Sequence edits in a minibinder against a bacterial RhuM family protein

A phenylalanine on a strand near the N terminus stands out among the largely aliphatic and acidic residues of this site. The target is a bacterial virulence protein of the RhuM family, possibly a single domain of it, and the binder has 65 residues. Every structure and every effect on binding described here is computed rather than measured.

Target sequence: MKKSEIILFETKDKEVTLSVPMDGDTVWLSQAQMAELFNTTKQNVSLHANNCFKEGELDMKSVVKDFLTTASEGKKYKTKHYNLDVIISEATV

Starting binder: SRRKEIREALLEFYSLIISGPSGSSKEIEKVKEKIYELIKKESKKARRVLYFIINIIKYIKKILQ

Folding the sequences together gives this model.
């Protein structure tokens, strides 16, 4: 079984720091991490991503994946993550 | 449009990075320079996110080697 790496990225101004899984030669950001990176809401992240899927720009099955994340109480939850293609698409809308 | 050009250049940069040692380092540098020239014209807020994406791609290269 391959180990998933968690990578720490921060913006140049150090206002945003993200711990993100690497898998399949790409990175995966949760909806909350996308919202933080783009300084927007989770709802806007979802709206923009769904527009990309509806327009056929991106195939949801290849760019969305669930990862287990540990909540503050210690329980693990499946959380939807978006890969680098979605991040690039969101940044260049 | 400039946004479309930036998207295409970022995807090309990423594609060259993940194709492994067959990718020319001169091609990679040329695409990277093109990206930096394009993003200069973007707002400070947009540039912040675009630099972040560039850094992710560079880190992916480091891991794959």
């Amino acid at each position: 079984m391959k180990k998933s790496e968690i990578i720490l990225f921060e913006t140049k101004d150090k206002e945003v720091t993200l711990s993100v899984p690497m898998d399949g030669d790409t990175v995966w950001l949760s909806q909350a991490q996308m919202a933080e990176l783009f300084n927007t809401t989770k709802q806007n992240v979802s709206l923009h991503a769904n527009n990309c899927f509806k327009e056929g720009e991106l195939d949801m099955k290849s760019v969305v994946k669930d990862f287990l994340t540990t909540a503050s109480e210690g329980k693990k939850y499946k959380t939807k993550h978006y890969n680098l293609d979605v991040i690039i698409s969101e940044a260049t809308v | 449009s400039r946004r479309k050009e930036i998207r295409e250049a970022l995807l090309e940069f990423y594609s060259l990075i993940i194709s492994g040692p067959s990718g020319s380092s001169k091609e990679i540098e040329k695409v990277k320079e093109k990206i930096y020239e394009l993003i200069k014209k973007e707002s400070k807020k947009a540039r912040r996110v675009l630099y972040f994406i560039i850094n992710i791609i560079k880190y992916i290269k480091k891991i794959l080697q």

The binder's first helix lies mainly against target Leu84, Ile88 and Thr92, while its third covers the region around target Phe9, Val27 and Leu37. All edits are in the binder. Each variant is built on and compared with the baseline, the best design up to that point.

If p.Lys4Arg and p.Tyr14Lys are introduced, binding is predicted to stay about the same. Binder position 4 has no stable contact in either form. Lys14 loses the tyrosine's hydrogen bond to the target Asp25 backbone but stays against target Leu84 and forms a salt bridge with target Asp85, perhaps an even exchange. The starting design remains the baseline.

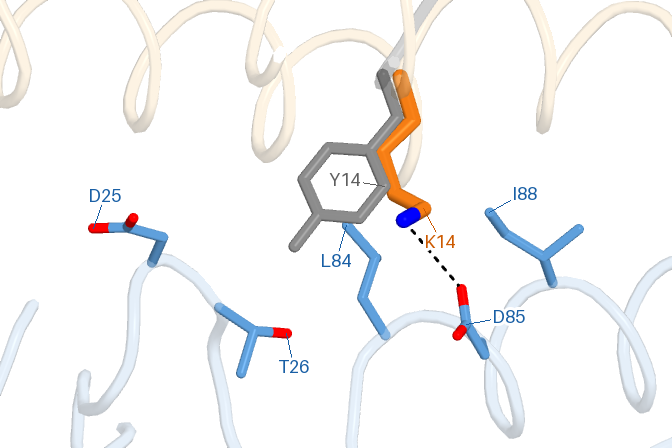
The p.Tyr14Lys edit near target Asp25, Leu84 and Asp85, with the old side chain gray, the new one orange and target residues blue. The close-ups each come from a single predicted structure, whose polar contacts are dashed; the text counts only contacts that most of the models share.

Adding p.Arg3Gly and p.Phe52Ile is expected to make binding far weaker. Binder Gly3 only grazes target Thr92 and loses a hydrogen bond to the target Val93 backbone. In the third helix, Ile52 keeps target Glu10 and Leu37 and gains Leu8, but gives up Phe9, Thr11 and Leu18. Either smaller residue could be responsible, and neither is kept.

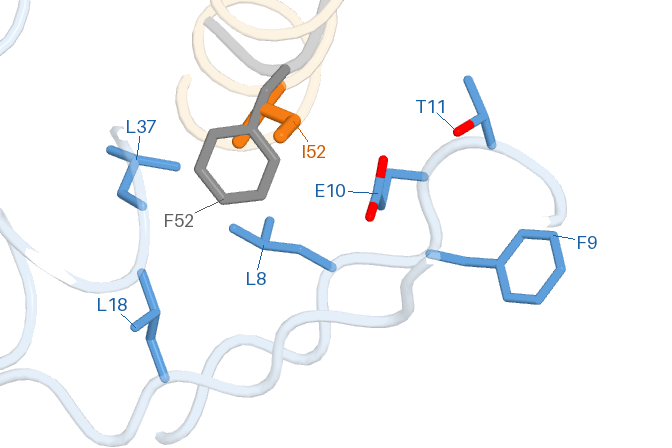
The p.Phe52Ile edit near target Phe9, Leu18 and Leu37.

Benchmarked against the baseline, the variant with p.Asn55Asp and p.Tyr59Asn ranks about equally for predicted binding. Binder residue 55 skims target Phe9 in both forms, while Asn59 keeps Phe9 but loses the tyrosine's contact with target Ile7. The baseline stands.

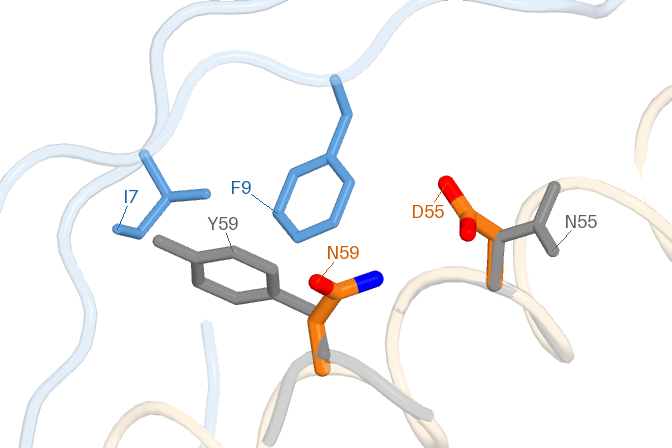
The p.Tyr59Asn and p.Asn55Asp edits near target Ile7 and Phe9.

For p.Asn55Asp alone, the prediction is, in short, likely better binding. Its marginal contact with target Phe9 is unchanged and does not explain the gain. By comparison, asparagine at binder position 59 appears to cancel this benefit in the preceding variant. Asp55 enters the baseline.

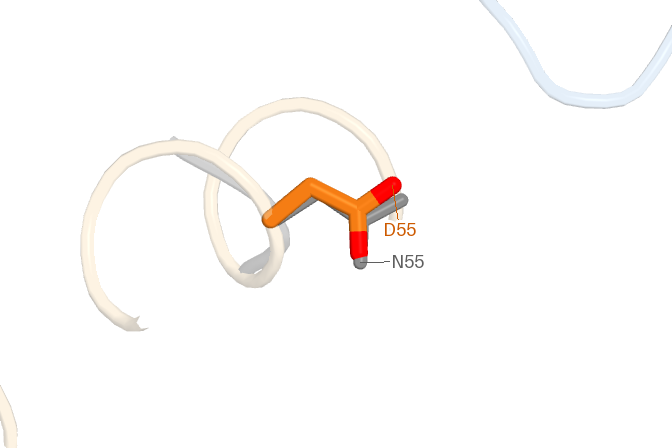
The p.Asn55Asp edit, with no target residue close enough to be drawn.

Should p.Lys45Gln and p.Asp55Trp be made, modelled recognition of the target deteriorates. Binder Gln45 gains hydrogen bonds to the backbone of target Leu37 and Phe38, and Trp55 lies on target Ile7 and Phe9. However, binder Arg48 loses its salt bridge to target Asp13, and binder Tyr51 leaves target Lys12. These losses may outweigh the new contacts, and both edits are dropped.

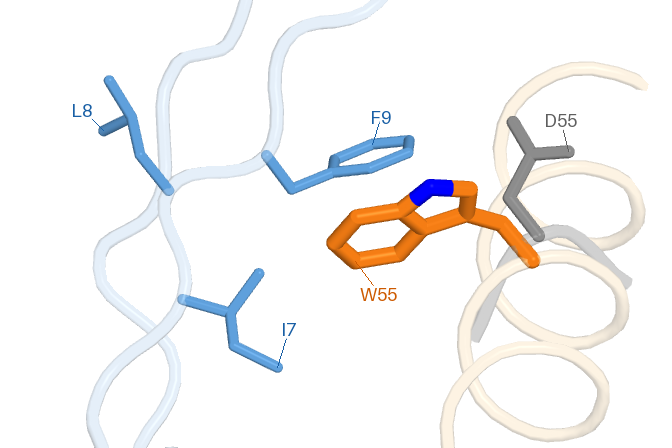
The p.Asp55Trp edit near target Ile7 and Phe9.

If p.Val49Met is introduced, binding is predicted to weaken. Valine in the third helix touches both target Leu37 and Phe38, whereas methionine keeps only Phe38. Binder Arg48 also loses its hydrogen bond to the Leu37 backbone, and binder Ile56 leaves target Leu84, suggesting that the longer side chain unsettles the helix. Val49 stays.

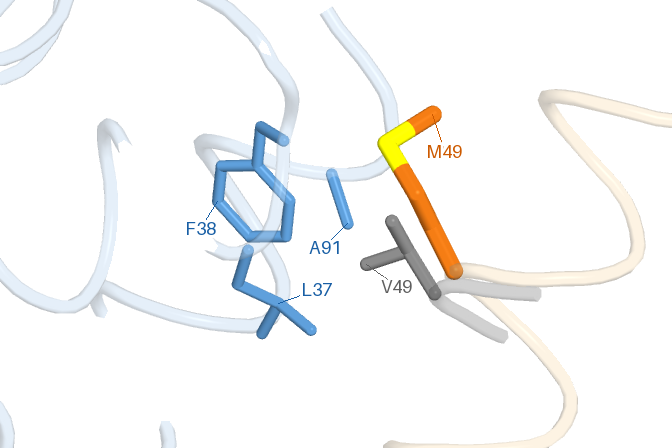
The p.Val49Met edit near target Leu37 and Phe38.

Adding p.Arg3Met and p.Lys45Asn should leave predicted binding much the same. Binder Met3 still rests on target Thr92 but loses the hydrogen bond to target Val93, and binder Arg7 loses one to Thr92. Binder Asn45 gains one to the target Phe38 backbone, possibly in compensation. The pair is not carried forward.

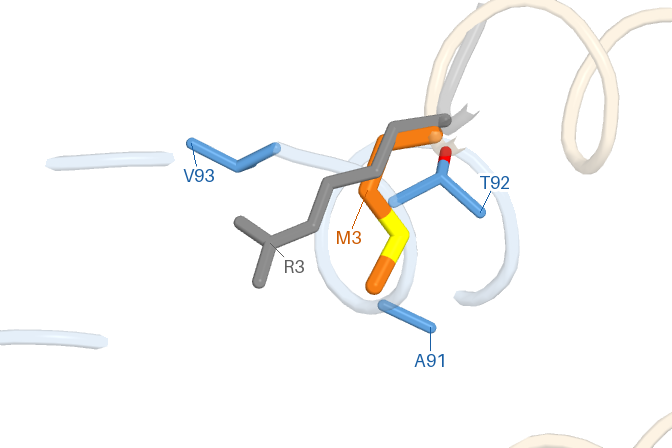
The p.Arg3Met edit near target Thr92 and Val93.

Against the baseline, the variant with p.Arg7Ala and p.Tyr14Glu ranks far lower for computed binding. In the first helix, Ala7 still touches target Thr92 but lacks arginine's hydrogen bonds to it and its salt bridge with target Glu57. Binder Glu14 loses the hydrogen bond to target Asp25 and brings a negative charge close to target Asp85. Lost polar contacts and repulsion may both contribute, and the pair is discarded.

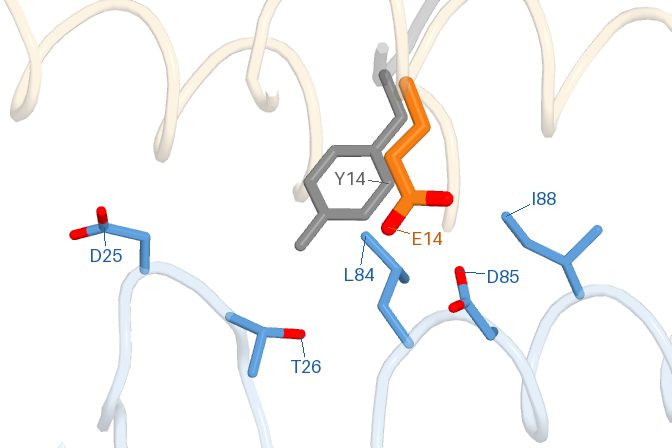
The p.Tyr14Glu edit near target Asp25, Leu84 and Asp85.

In brief, the prediction for p.Val49Gln is likely worse binding. Glutamine adds a hydrogen bond to the target Phe38 backbone but, like methionine, loses target Leu37, and binder Ile56 again parts from target Leu84. The position seems to suit a compact side chain, and valine is retained.

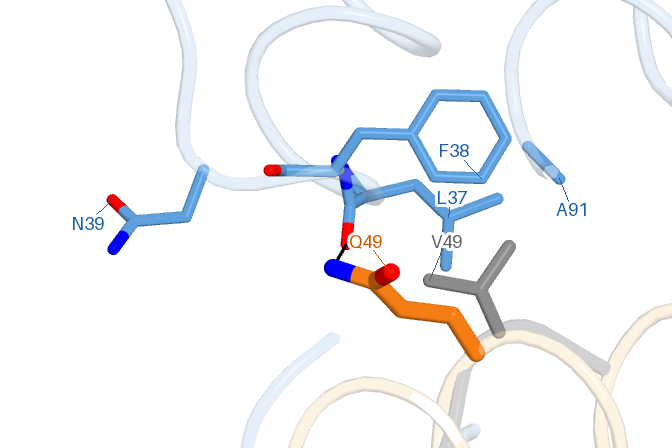
The p.Val49Gln edit near target Leu37, Phe38 and Asn39.

Should p.Ile56Gln be made, recognition is predicted to deteriorate sharply. Isoleucine in the third helix meets target Phe9, Val27 and Leu84, of which glutamine keeps only Phe9. Binder Arg7 also loses its hydrogen bonds to target Thr92. A polar amide probably fits this hydrophobic patch poorly, and the edit is dropped.

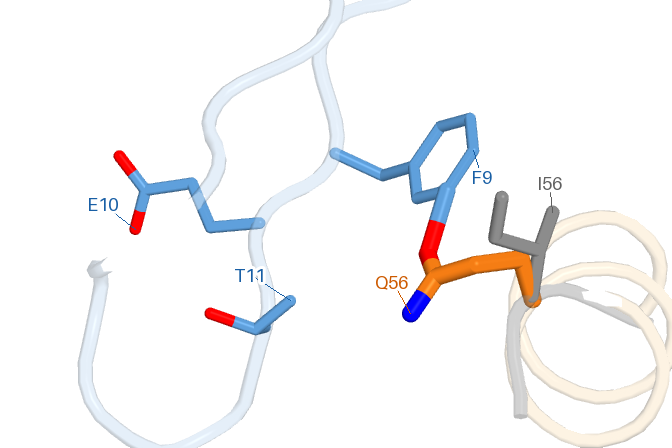
The p.Ile56Gln edit near target Phe9, Glu10 and Thr11, with the old binder laid onto the new pose.

If p.Ile56Leu is introduced, modelled binding weakens greatly. Leucine keeps target Phe9 and Val27 but, like glutamine, misses Leu84, while binder Val49 loses target Leu37. Because leucine matches isoleucine in size and hydrophobic character, the position of the branch appears to matter. Ile56 stays.

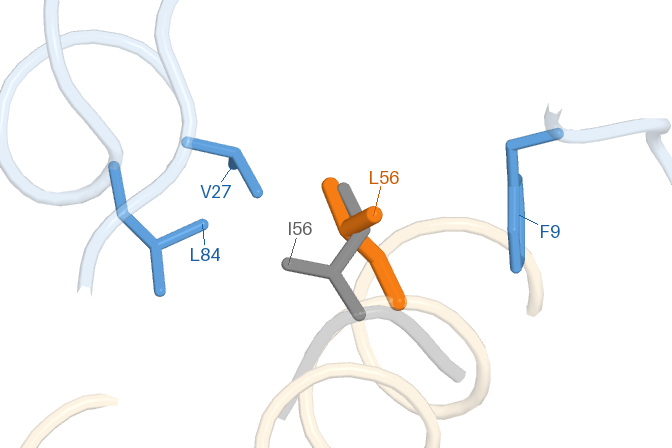
The p.Ile56Leu edit near target Phe9, Val27 and Leu84.

Adding p.Phe52Leu is expected to make binding much weaker. The binder's ring spans target Phe9, Thr11, Leu18 and Leu37, whereas leucine reaches only Leu37. This single edit suggests a need for a broad aromatic surface, consistent with the earlier variant containing isoleucine here. Phe52 is retained.

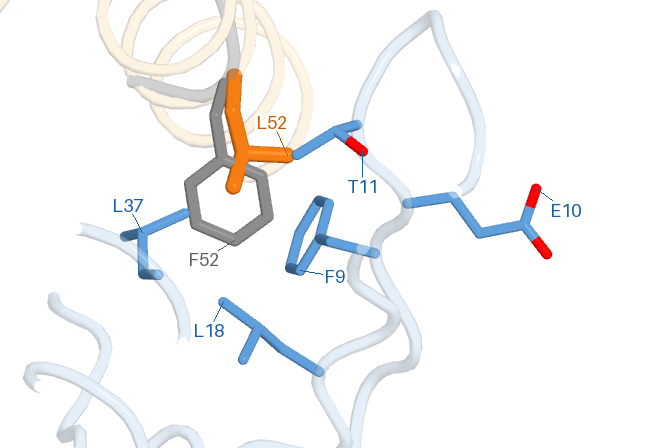
The p.Phe52Leu edit near target Phe9, Thr11, Leu18 and Leu37.

Compared with the baseline, the p.Leu11Phe variant ranks about level for predicted binding. This first-helix residue keeps target Ile88 and now also touches target Asp85. An aromatic ring may gain little from meeting an acidic residue, and the baseline is unchanged.

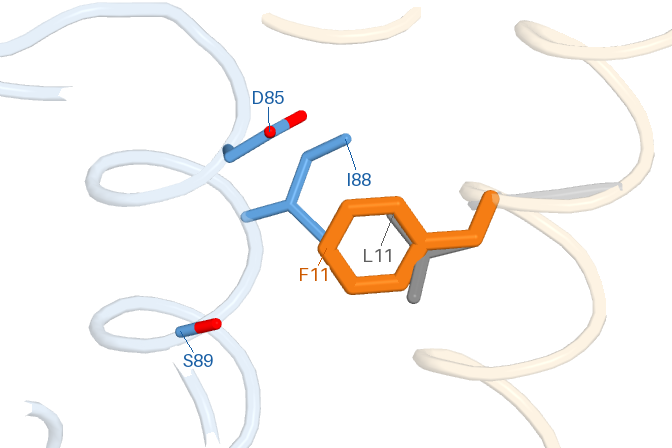
The p.Leu11Phe edit near target Asp85 and Ile88.

For p.Lys45Asn with p.Tyr59Ile, the prediction comes down to likely far better binding. Binder residue 45 only brushes target Asn39 before and after. Binder Ile59 keeps target Ile7 and Phe9 but releases Met22. Elsewhere, binder Ile18 reaches target Asp25, binder Arg48 bonds to the target Glu36 backbone, and binder Phe52 exchanges target Leu18 for Leu29. The smaller residue at 59 may let the binder settle differently, although neither edit is tested alone. Both enter the baseline.

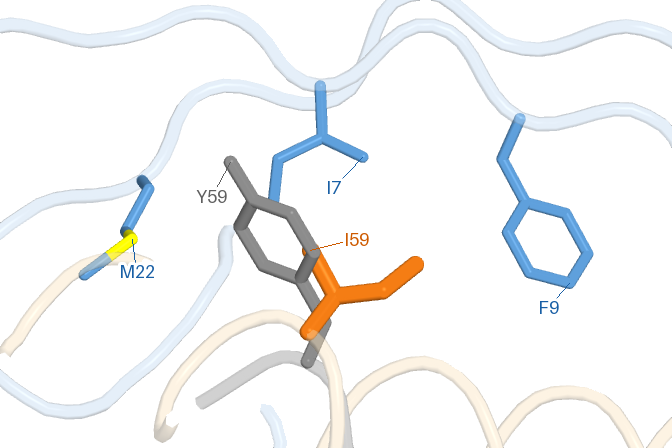
The p.Tyr59Ile edit near target Ile7, Phe9 and Met22.

Should p.Leu64Ser be made, computed recognition deteriorates. Near the binder's C terminus, leucine lies against target Met22 and Asp25, whereas serine scarcely reaches Asp25. Binder Ile56 and Ile59 also lose target Ile7. Reduced hydrophobic cover is a plausible cause despite some gains elsewhere, and Leu64 stays.

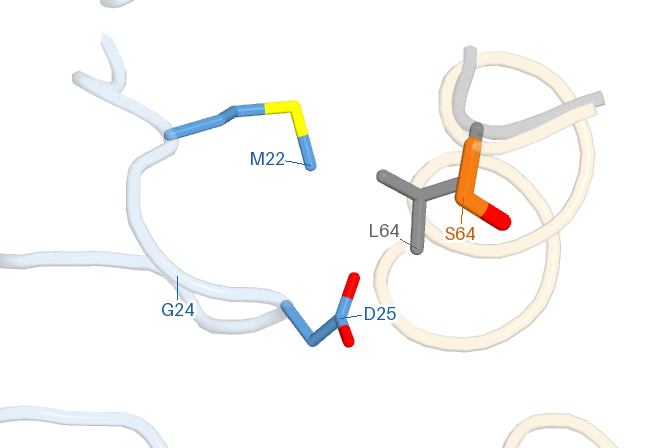
The p.Leu64Ser edit near target Met22 and Asp25.

If p.Ile6Met and p.Leu64Tyr are introduced, binding is expected to weaken. Binder residue 6 touches target Thr92 in either form. Binder Tyr64 reaches target Lys3 and hydrogen bonds to the backbone there and at Met22 but, like serine, loses the packing against Met22. That shared loss may matter, though an effect of binder Met6 cannot be excluded. Neither edit is kept.

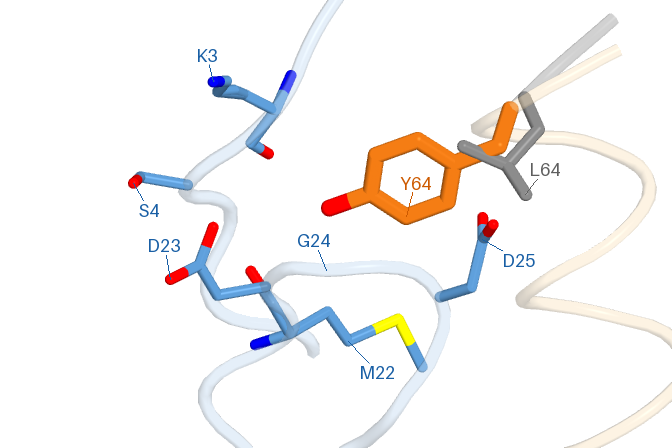
The p.Leu64Tyr edit near target Lys3, Met22 and Asp25.

Adding p.Arg48Tyr and p.Ile60Leu should make predicted binding far weaker. Binder Arg48 forms salt bridges with target Asp13 and Glu15 and hydrogen bonds to the backbone of target Glu36 and Leu37. Tyrosine instead bonds to target Thr11 and touches Lys12. Binder Leu60 keeps target Met22, Thr26 and Val27 but loses Asp25. Removing a positive charge from beside the acidic loop is a plausible cause, but the edits are not separated, and both are dropped.

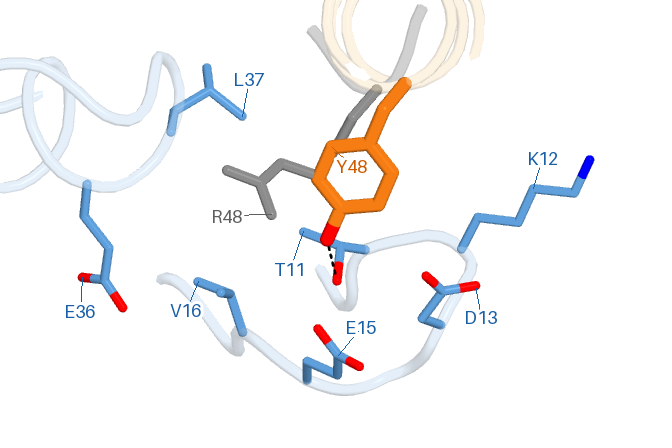
The p.Arg48Tyr edit near target Thr11, Asp13, Glu15 and Glu36.

The best design overall carries p.Lys45Asn, p.Asn55Asp and p.Tyr59Ile. Its predicted binding is far better than that of the starting design, and its interface is modelled with confidence. In this complex, binder Asp55 touches target Phe9 and forms a salt bridge with target Lys12, a pairing not evident when the edit first enters.

Final binder: SRRKEIREALLEFYSLIISGPSGSSKEIEKVKEKIYELIKKESKNARRVLYFIIDIIKIIKKILQ

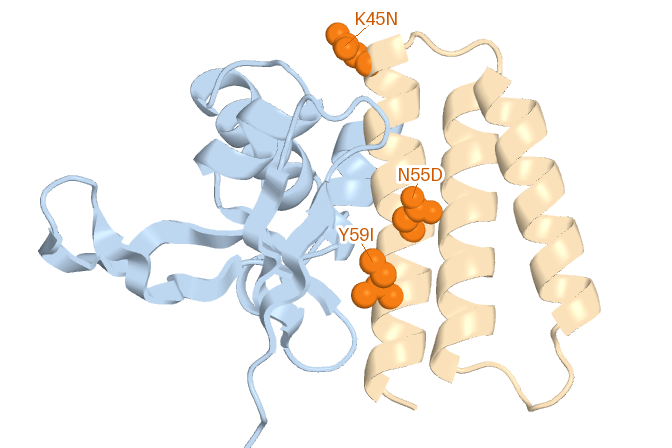
The final complex, with the target pale blue, the binder pale orange and side chains that differ from the start as orange spheres.

For this target, the predictions favor a closely fitted hydrophobic face on the binder's third helix. It has an aromatic Phe52 between target Phe9 and Leu37, a β-branched Ile56 reaching target Val27 and Leu84, a compact Val49 against target Leu37 and Phe38, and Leu64 over target Met22. Nearby, aspartate is preferred to asparagine at binder position 55. Evidence from paired edits, which is less certain, supports binder Ile59 together with Asn45, Arg48 facing target Asp13 and Glu15, and Arg7 hydrogen bonding to target Thr92. Binder position 11 tolerates a larger ring.

The predictions disfavor smaller aliphatic residues at binder position 52, longer side chains at 49, serine at 64, and either a polar group or altered branching at 56. A negative charge beside target Asp85 is possibly also best avoided, as is gaining a hydrogen bond at the expense of well-fitted hydrophobic packing.